Engineer: The target is inositol monophosphatase from Bartonella washoeensis, possibly a single domain of it. Its sequence, numbered from the first residue shown: MIENNKKKQYLHLVFGGELKNLNSNQFRNPDDLDVVGIFADYQSAHEAWQAKAQSSVDNALQRYYIVDLHQFLDPETGDAE
The starting nanobody, numbered the same way: EVQLVESGGGLVQPGGSLRLSCAASGSLSNILLMAWYRQAPGKGRELVAGIFLKVLPEYADSVKGRFTISRDNAKNTLYLQMNSLRPEDTAVYYCAFTEFDPGSPGTEKYWGQGTLVTVSS

Computed backbone of the complex, before any changes:
């Protein structure tokens, strides 16, 4: 009998930071990332991300990302699927 | 590459306390989630507590008010202070760090070997 699990609310984290150099896979200051916000819908997250990406066009090293917060927290993330 | 080693597990009576430690080695610059998970016999692995973006703690409802997650930046060590332990807290506790790759966005988890916590009279 399947327990009725509520559908997870997909929370979208928008954050960014400066890379050490172009093509780097490391942030320059990982302890000082720009946490823009957590959004309940993707459209709001995308608008926030877009505003930040636009305001940082003069710094090619500053990058912004949208991530699914639950994807980070689930113990099975990182497996291929 | 990150390697994790847990310690501090053991046998404790109900109401007791334990402090788990997770010593990390390797590059932590892109580790954006540092967390404790646990797995009781016959059950799946579940989140206990985590620190997201190095500043945002999260706790499972079943441990709020009893467990405290913390880190020591100087030692690259994650801690879980477990107070008011109950028999249902009996599990293997795992430390896990989740890396985010900003160059080719994606995540990868690194796991420790686990440390057993037994809460019994």
């Amino acid at each position: 009998m399947i327990e009725n699990n509520k559908k997870k609310q997909y929370l979208h984290l928008v954050f960014g930071g400066e890379l050490k150099n172009l093509n780097s896979n490391q942030f320059r200051n990982p302890d000082d990332l720009d946490v823009v916000g957590i959004f309940a819908d993707y459209q709001s997250a995308h608008e926030a991300w877009q505003a930040k990406a636009q305001s940082s066009v003069d710094n090619a090293l500053q990058r912004y990302y949208i991530v699914d917060l639950h994807q980070f927290l689930d113990p099975e993330t990182g497996d291929a699927e | 590459e990150v390697q994790l080693v847990e310690s501090g597990g053991g046998l404790v009576q109900p109401g007791g306390s334990l402090r788990l430690s997770c010593a990390a080695s390797g590059s932590l610059s892109n580790i954006l989630l540092m967390a404790w998970y646990r797995q009781a016999p016959g059950k799946g692995r579940e989140l206990v507590a985590g620190i997201f973006l190095k500043v945002l703690p999260e706790y499972a409802d079943s441990v709020k008010g009893r467990f405290t997650i913390s880190r020591d930046n100087a030692k690259n060590t994650l801690y879980l202070q477990m107070n008011s332990l109950r028999p249902e807290d009996t599990a293997v506790y795992y430390c896990a760090f989740t890396e985010f790759d900003p160059g080719s966005p994606g995540t990868e988890k690194y796991w420790g070997q686990g440390t057993l916590v037994t809460v019994s009279s």
Nothing here was measured in a binding experiment; structures and outcomes alike are computed by a structure prediction model. The first round joins two edits in the CDR3 loop, P102W/P105V. How does the pair fare?

Analyst: It is far inferior by the score, so the starting design stays the reference. There, binder Pro102 sits among target Leu19, Asn25, Gln26, Phe27 and Tyr65, and its backbone hydrogen-bonds to Tyr65. Pro105 also rests on Tyr65. With both edits the model finds no placement it trusts, and the pair alone can't say which edit is responsible.

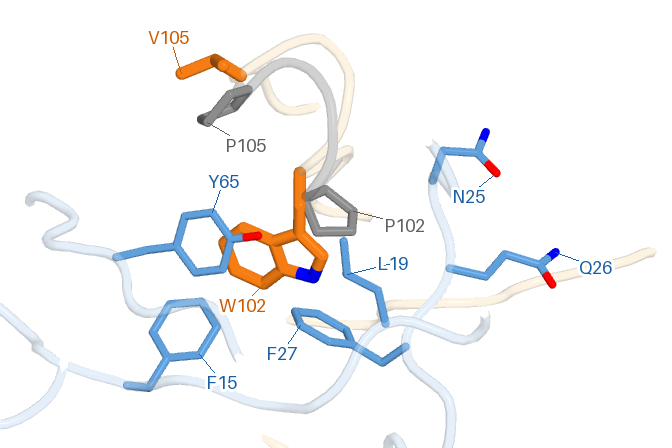
P102W/P105V laid onto the earlier design's pose, with the old side chains in gray, the new ones in orange and target residues including Asn25, Phe27 and Tyr65 in blue. These views use one predicted model apiece and draw its polar contacts as dashes; some don't hold up in repeat predictions, and the text doesn't count them.

Engineer: The next round has P102W by itself, which should separate the two.

Analyst: P102W alone is also far inferior by the score, so it is enough to spoil the prediction. The reference keeps compact Pro102 against target Leu19, Asn25, Gln26, Phe27 and Tyr65, while the Trp102 version has no dependable pose. A likely reason is size: tryptophan is much bulkier than proline, and this spot is already crowded.

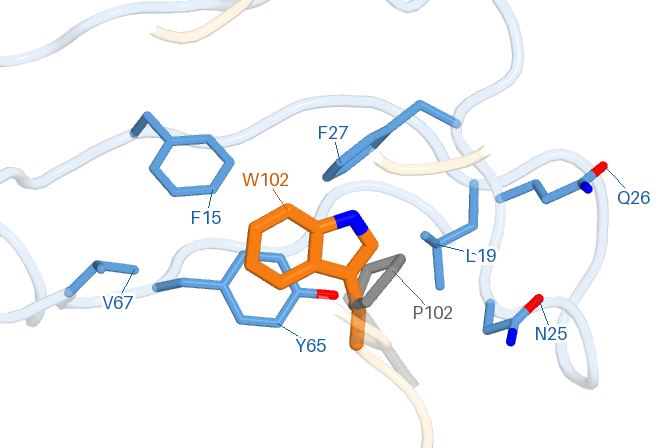
P102W, with the old and new side chains near target Leu19, Phe27 and Tyr65.

Engineer: Now CDR2. F52G takes a large aromatic side chain down to almost nothing. What happens?

Analyst: The score barely separates it from the reference, which stays as it was. Phe52 packs against target Leu13, Leu69 and Phe72, and Gly52 makes no lasting contact with the target. Losing that much greasy surface would normally be expected to cost something, and the contacts don't show why it doesn't here.

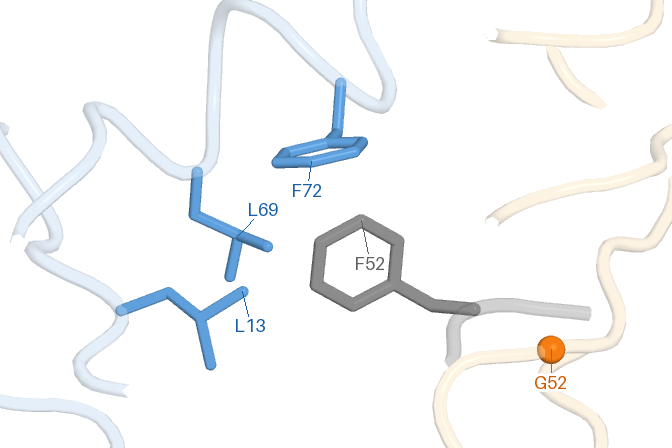
F52G, with target Leu13, Leu69 and Phe72 drawn.

Engineer: L33E, in CDR1, puts a negative charge where there was a greasy side chain. And this one?

Analyst: Far inferior by the score; the reference holds. Leu33 lies against target Phe72 and Leu73, and with Glu33 the model no longer commits to a binding pose. The probable problem is the charge, since neither neighboring side chain offers glutamate a polar partner.

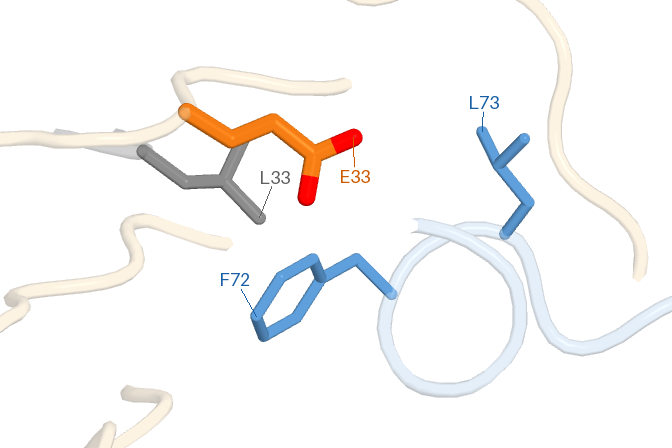
L33E, with target Phe72 and Leu73 drawn.

Engineer: T107S is a gentler edit in CDR3, removing one methyl group.

Analyst: It is level with the reference by the score, and the reference is kept. Ser107 still touches target Phe72, as Thr107 did. Nearby, binder Tyr37 and Phe52 pick up target Leu73, Leu53 picks up Phe15, and Phe52 lets go of Leu13. The two side chains are so alike that a small effect is unsurprising.

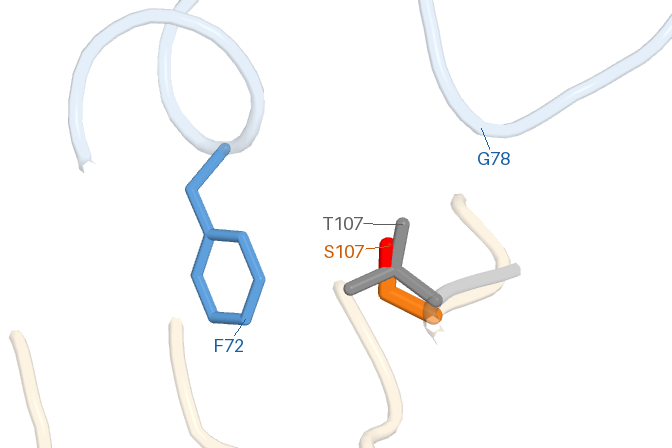
T107S, with the old and new side chains beside target Phe72.

Engineer: F100R/D101G changes two neighbors at the tip of CDR3. How does that score?

Analyst: Far inferior. In the unchanged reference, Phe100 is surrounded by target Phe15, Phe27, Tyr65, Val67 and Phe72, whereas Asp101 only grazes Asn25. The edited pair has no credible pose. Arginine's charge looks out of place in such a greasy, aromatic pocket, though the two edits aren't separated here.

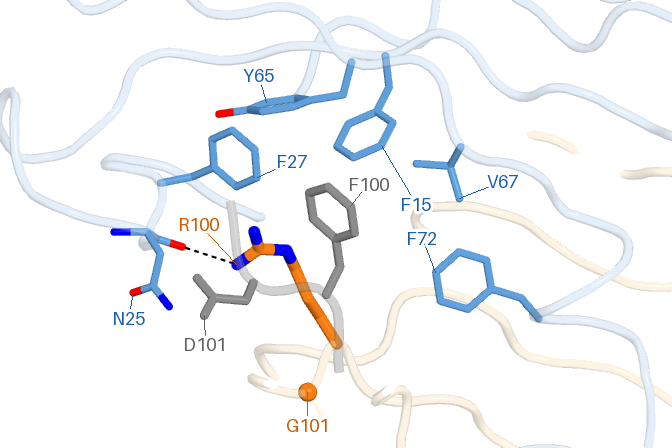
F100R/D101G, with target residues including Phe15, Asn25, Phe27 and Phe72 drawn.

Engineer: F100M then tests that position alone, with a side chain that is greasy but not aromatic.

Analyst: It too is far inferior by the score, and the reference remains. Met100 would have to replace Phe100 against target Phe15, Phe27, Tyr65, Val67 and Phe72, and the model gives no reliable pose for it. So being greasy is not sufficient; the flat aromatic ring itself seems to matter among these mostly aromatic neighbors.

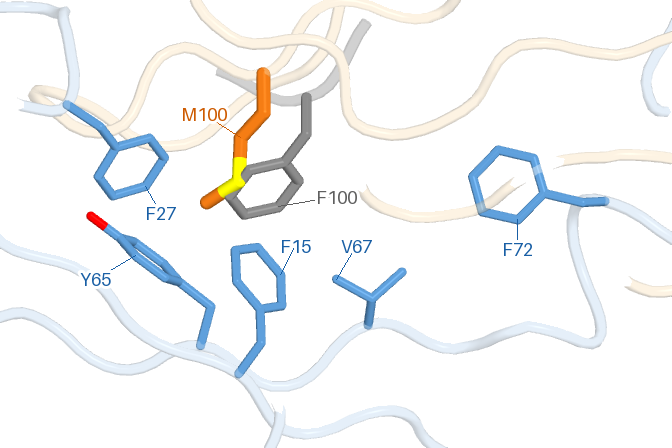
F100M, with target Phe15, Phe27, Tyr65, Val67 and Phe72 drawn.

Engineer: Three CDR3 edits come next, T98R/P105L/K109R. Two of them bring in arginine.

Analyst: The trio is neither superior nor inferior by the score, so the reference is unchanged. On paper it gains a lot: Arg98 hydrogen-bonds to the backbone of target Phe72 and Thr77, and Arg109 bonds to the backbone of Asp74, Pro75 and Thr77 and forms a salt bridge with Asp79. Leu105 keeps to Tyr65, but the bond from Pro102's backbone to Tyr65 disappears. Why the new polar contacts bring no net gain is not clear from the contacts.

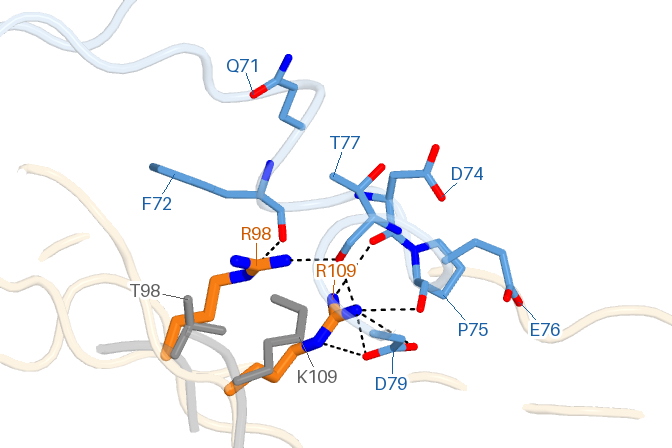
T98R and K109R, with target residues including Phe72, Asp74, Thr77 and Asp79 drawn.

Engineer: E58M/D101N removes two negative charges, one in CDR2 and one in CDR3. Does it help?

Analyst: It is superior by the score, and both edits carry forward into a new reference. Glu58 has no lasting contact with the target, while Met58 packs on Leu73. Asn101 only grazes target Asn25, just as Asp101 did. Met58's added greasy contact is the visible change, but the edits were made together, so the credit can't be assigned.

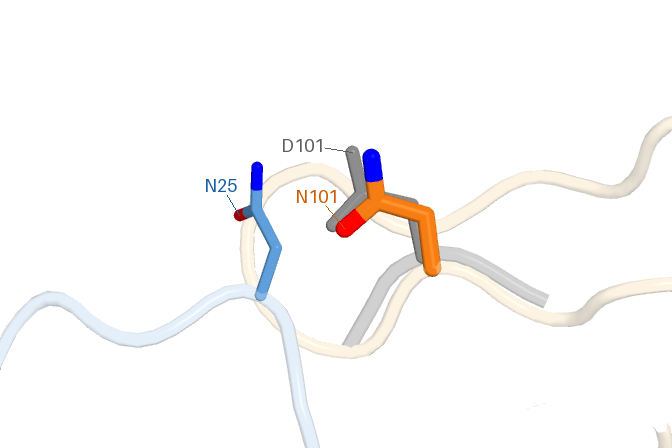
D101N, with target Asn25 drawn.

Engineer: On top of those, K54H in CDR2 joins G103L and P105Q in CDR3. What does the trio do?

Analyst: It is superior by the score again, and all three edits are kept in the reference. Lys54's salt bridge with target Asp31 gives way to hydrogen bonds from His54 to Asp31 and to the backbone of Pro30. Gly103 only brushed the target, but Leu103 packs on Asn23, Ser24 and Asn25. Gln105 stays on Tyr65, and its backbone bonds to Gln71. Extra contact surface may explain the gain, with no way to rank the three edits.

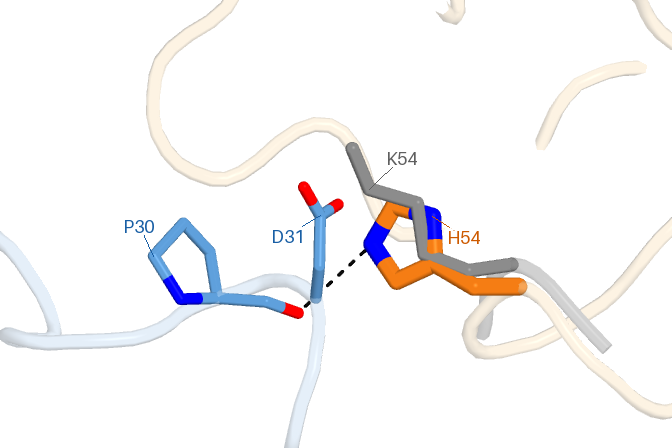
K54H, with target Pro30 and Asp31 drawn.

Engineer: Back to position 52, where glycine made little difference earlier. F52Y keeps the ring and adds a hydroxyl.

Analyst: F52Y is inferior by the score, so Phe52 stays in the reference. Tyr52 packs on target Leu69 and Leu73 but gives up Leu13 and Phe72, and binder Lys109 loses its bond to the backbone of Asp74. The polar hydroxyl may sit poorly in this greasy patch, a problem that glycine would not have.

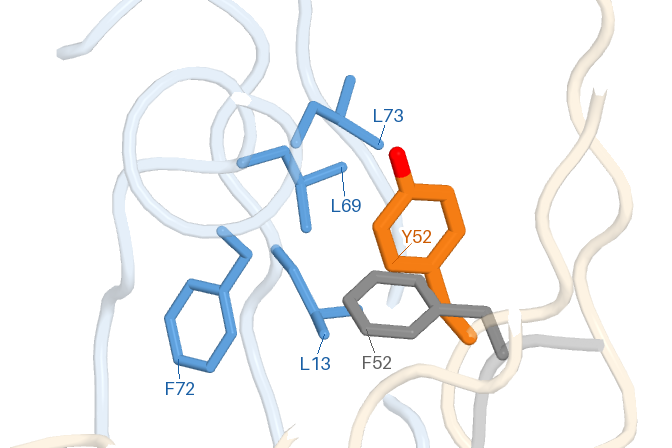
F52Y, with target Leu13, Leu69, Phe72 and Leu73 drawn.

Engineer: P102L/G106S/K109H spreads three edits along CDR3. Is leucine tolerated where tryptophan wasn't?

Analyst: The trio is inferior by the score, and the reference stands, but leucine isn't tested alone. Leu102 keeps target Asn25, Gln26 and Phe27 and gains packing on Tyr65, while losing Leu19; its backbone bond moves from Tyr65 to Asn25. Ser106 has no lasting contact, and His109 swaps Lys109's backbone bonds for packing on Phe72. The whole pose shifts, so no single cause stands out.

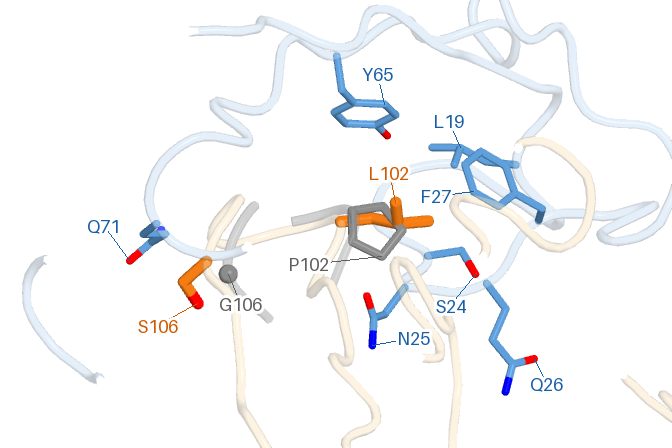
P102L and G106S, with target residues including Leu19, Asn25, Phe27 and Tyr65 drawn.

Engineer: F52Y/F100L/P102D edits three contact positions at once.

Analyst: Far inferior by the score; the reference is unchanged. Phe52, Phe100 and Pro102 all touch the target in the reference, and the triple variant has no pose worth trusting. Asp102 would bring a charge beside target Leu19 and Phe27, a plausible handicap, but the edits can't be told apart.

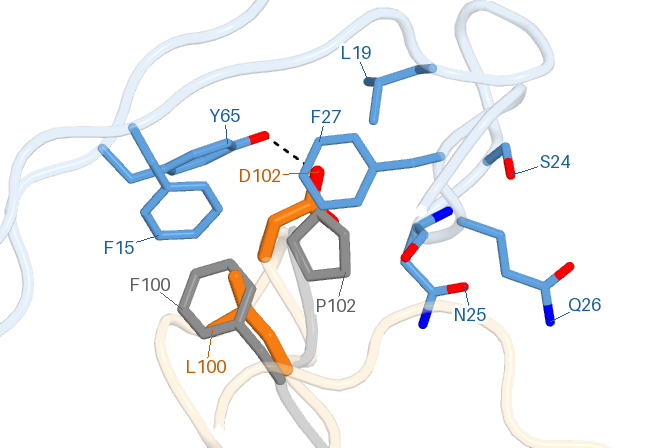
F100L and P102D, with target residues including Phe15, Leu19, Phe27 and Tyr65 drawn.

Engineer: L33R offers the opposite charge to the earlier glutamate. Does the sign matter?

Analyst: Apparently not, as L33R is also far inferior by the score and the reference keeps Leu33. This time there is a pose: Arg33 packs on target Phe72 and hydrogen-bonds to its backbone. Yet contact with Leu73 is lost, not only by residue 33 but also by binder Tyr37 and Leu47. Either charge seems unwelcome in this greasy setting.

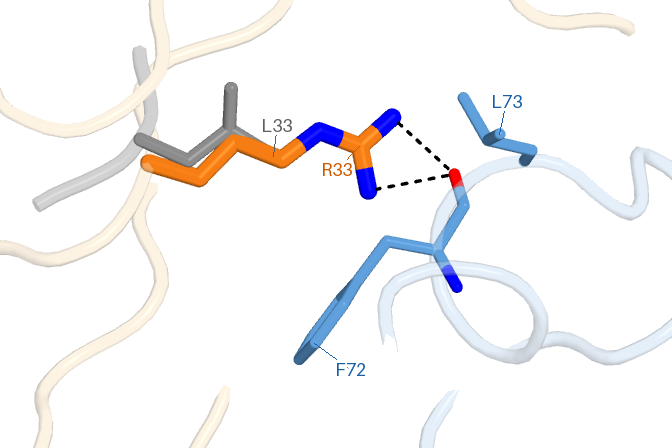
L33R, with target Phe72 and Leu73 drawn.

Engineer: F100I/N101K combines a branched greasy side chain with a positive charge next door.

Analyst: The pair is far inferior by the score, leaving the reference in place. Ile100 merely grazes target Phe15 and Val67, and the packing Phe100 had on Phe27, Tyr65 and Phe72 is gone. Lys101 does settle on Asn25. The lost aromatic contact is the likelier culprit, though the edits came together.

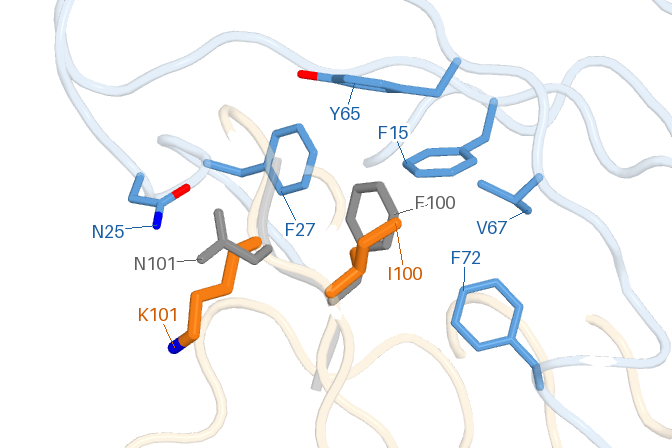
F100I/N101K, with target residues including Phe15, Asn25, Tyr65 and Phe72 drawn.

Engineer: L33I/V55I/F100L stays greasy at all three positions, across all three CDRs. Is that enough?

Analyst: No, it is far inferior by the score, and the reference stays. Leu100 holds on to target Phe15 and Phe27 but loses Tyr65, Val67 and Phe72. Ile33 keeps Phe72 without Leu73, and Ile55 just grazes Val35. The pose shifts as well. Once more the missing ring at 100 is a reasonable suspect, not an isolated cause.

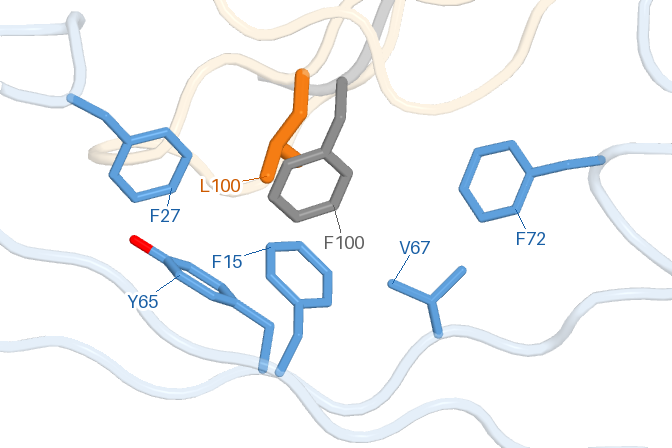
F100L, with target Phe15, Phe27, Tyr65, Val67 and Phe72 drawn.

Engineer: S29I/L103F/T107S mixes one CDR1 edit with two in CDR3.

Analyst: It is inferior by the score, and the reference is retained. The edited residues largely keep their places: Ile29 on target Gln26, Phe103 on Asn23, Ser24 and Asn25, and Ser107 on Phe72 but no longer on Gln71. Elsewhere, binder Leu32 loses Phe72 and Lys109 loses its bond to Asp74's backbone. These changes don't clearly account for the drop.

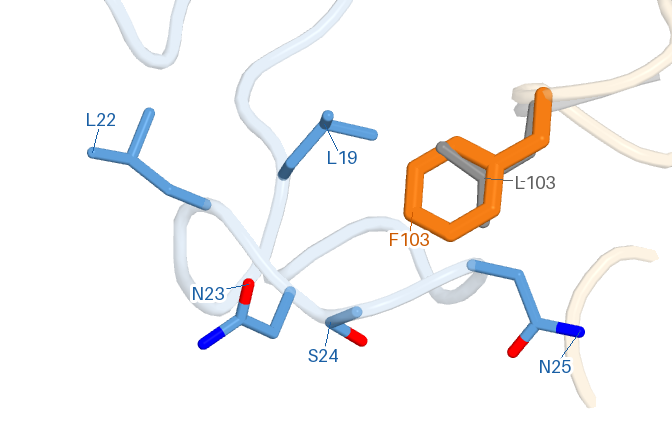
L103F, with target residues including Asn23, Ser24 and Asn25 drawn.

Engineer: K109S shortens a charged CDR3 side chain that has been bonding to the target. What does that cost?

Analyst: Nothing, it turns out: K109S is superior by the score and becomes the reference. Lys109 bonded to the backbone of target Phe72 and Asp74 and packed on Pro75; Ser109 has no lasting contact. Meanwhile binder Tyr37 gains a bond to Phe72's backbone, Phe52 reaches Leu73 and Asn30 packs on Phe27. That rearrangement may compensate, but the contacts don't prove it.

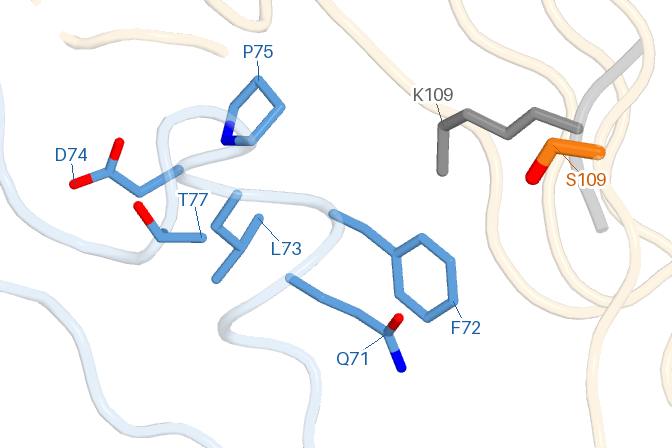
K109S, with target residues including Phe72, Asp74 and Pro75 drawn.

Engineer: So which design ends up best overall?

Analyst: This last one, carrying E58M/D101N, K54H/G103L/P105Q and K109S. It is far superior to the start by the score, though its predicted interface is only moderately confident. Its sequence: EVQLVESGGGLVQPGGSLRLSCAASGSLSNILLMAWYRQAPGKGRELVAGIFLHVLPMYADSVKGRFTISRDNAKNTLYLQMNSLRPEDTAVYYCAFTEFNPLSQGTESYWGQGTLVTVSS

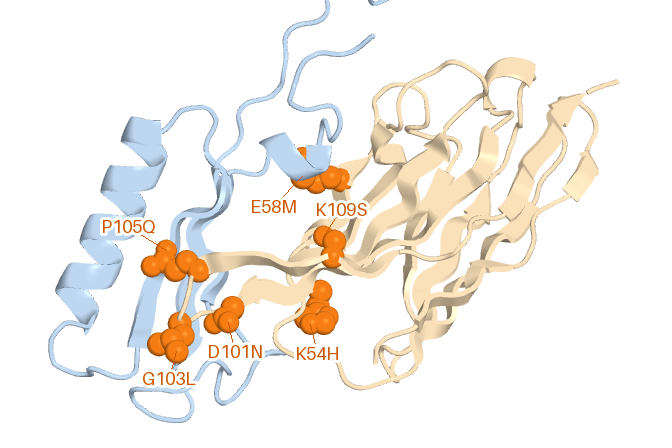
The whole final complex, with the target in pale blue, the binder in pale orange and the side chains that differ from the start as orange spheres.

Engineer: What does this target want from a binder?

Analyst: The predictions favor a greasy, partly aromatic core. Position 100 needs phenylalanine, set among target Phe15, Phe27, Tyr65 and Val67: methionine alone fails badly, and the variants with arginine, leucine or isoleucine fail too, alongside other edits. Position 102 favors compact proline. Tryptophan alone is far inferior there, while leucine and aspartate appear only in losing combinations. Position 33 wants an uncharged, greasy leucine against Phe72, since either charge does badly.

Around that core, the demands are looser. At 52, phenylalanine beats tyrosine, yet glycine matched it in the starting design. At 107, serine alone is as good as threonine. At 109, serine is superior to lysine, so a long charged side chain isn't required, even one making bonds. Met58, Asn101, His54, Leu103 and Gln105 belong to winning groups and are worth keeping, with their separate shares unknown.

What to avoid, then, is charge at 33, loss of the ring at 100 and bulk at 102. Nor should new polar contacts be counted as gains in themselves: the arginine-rich trio added several and scored no better.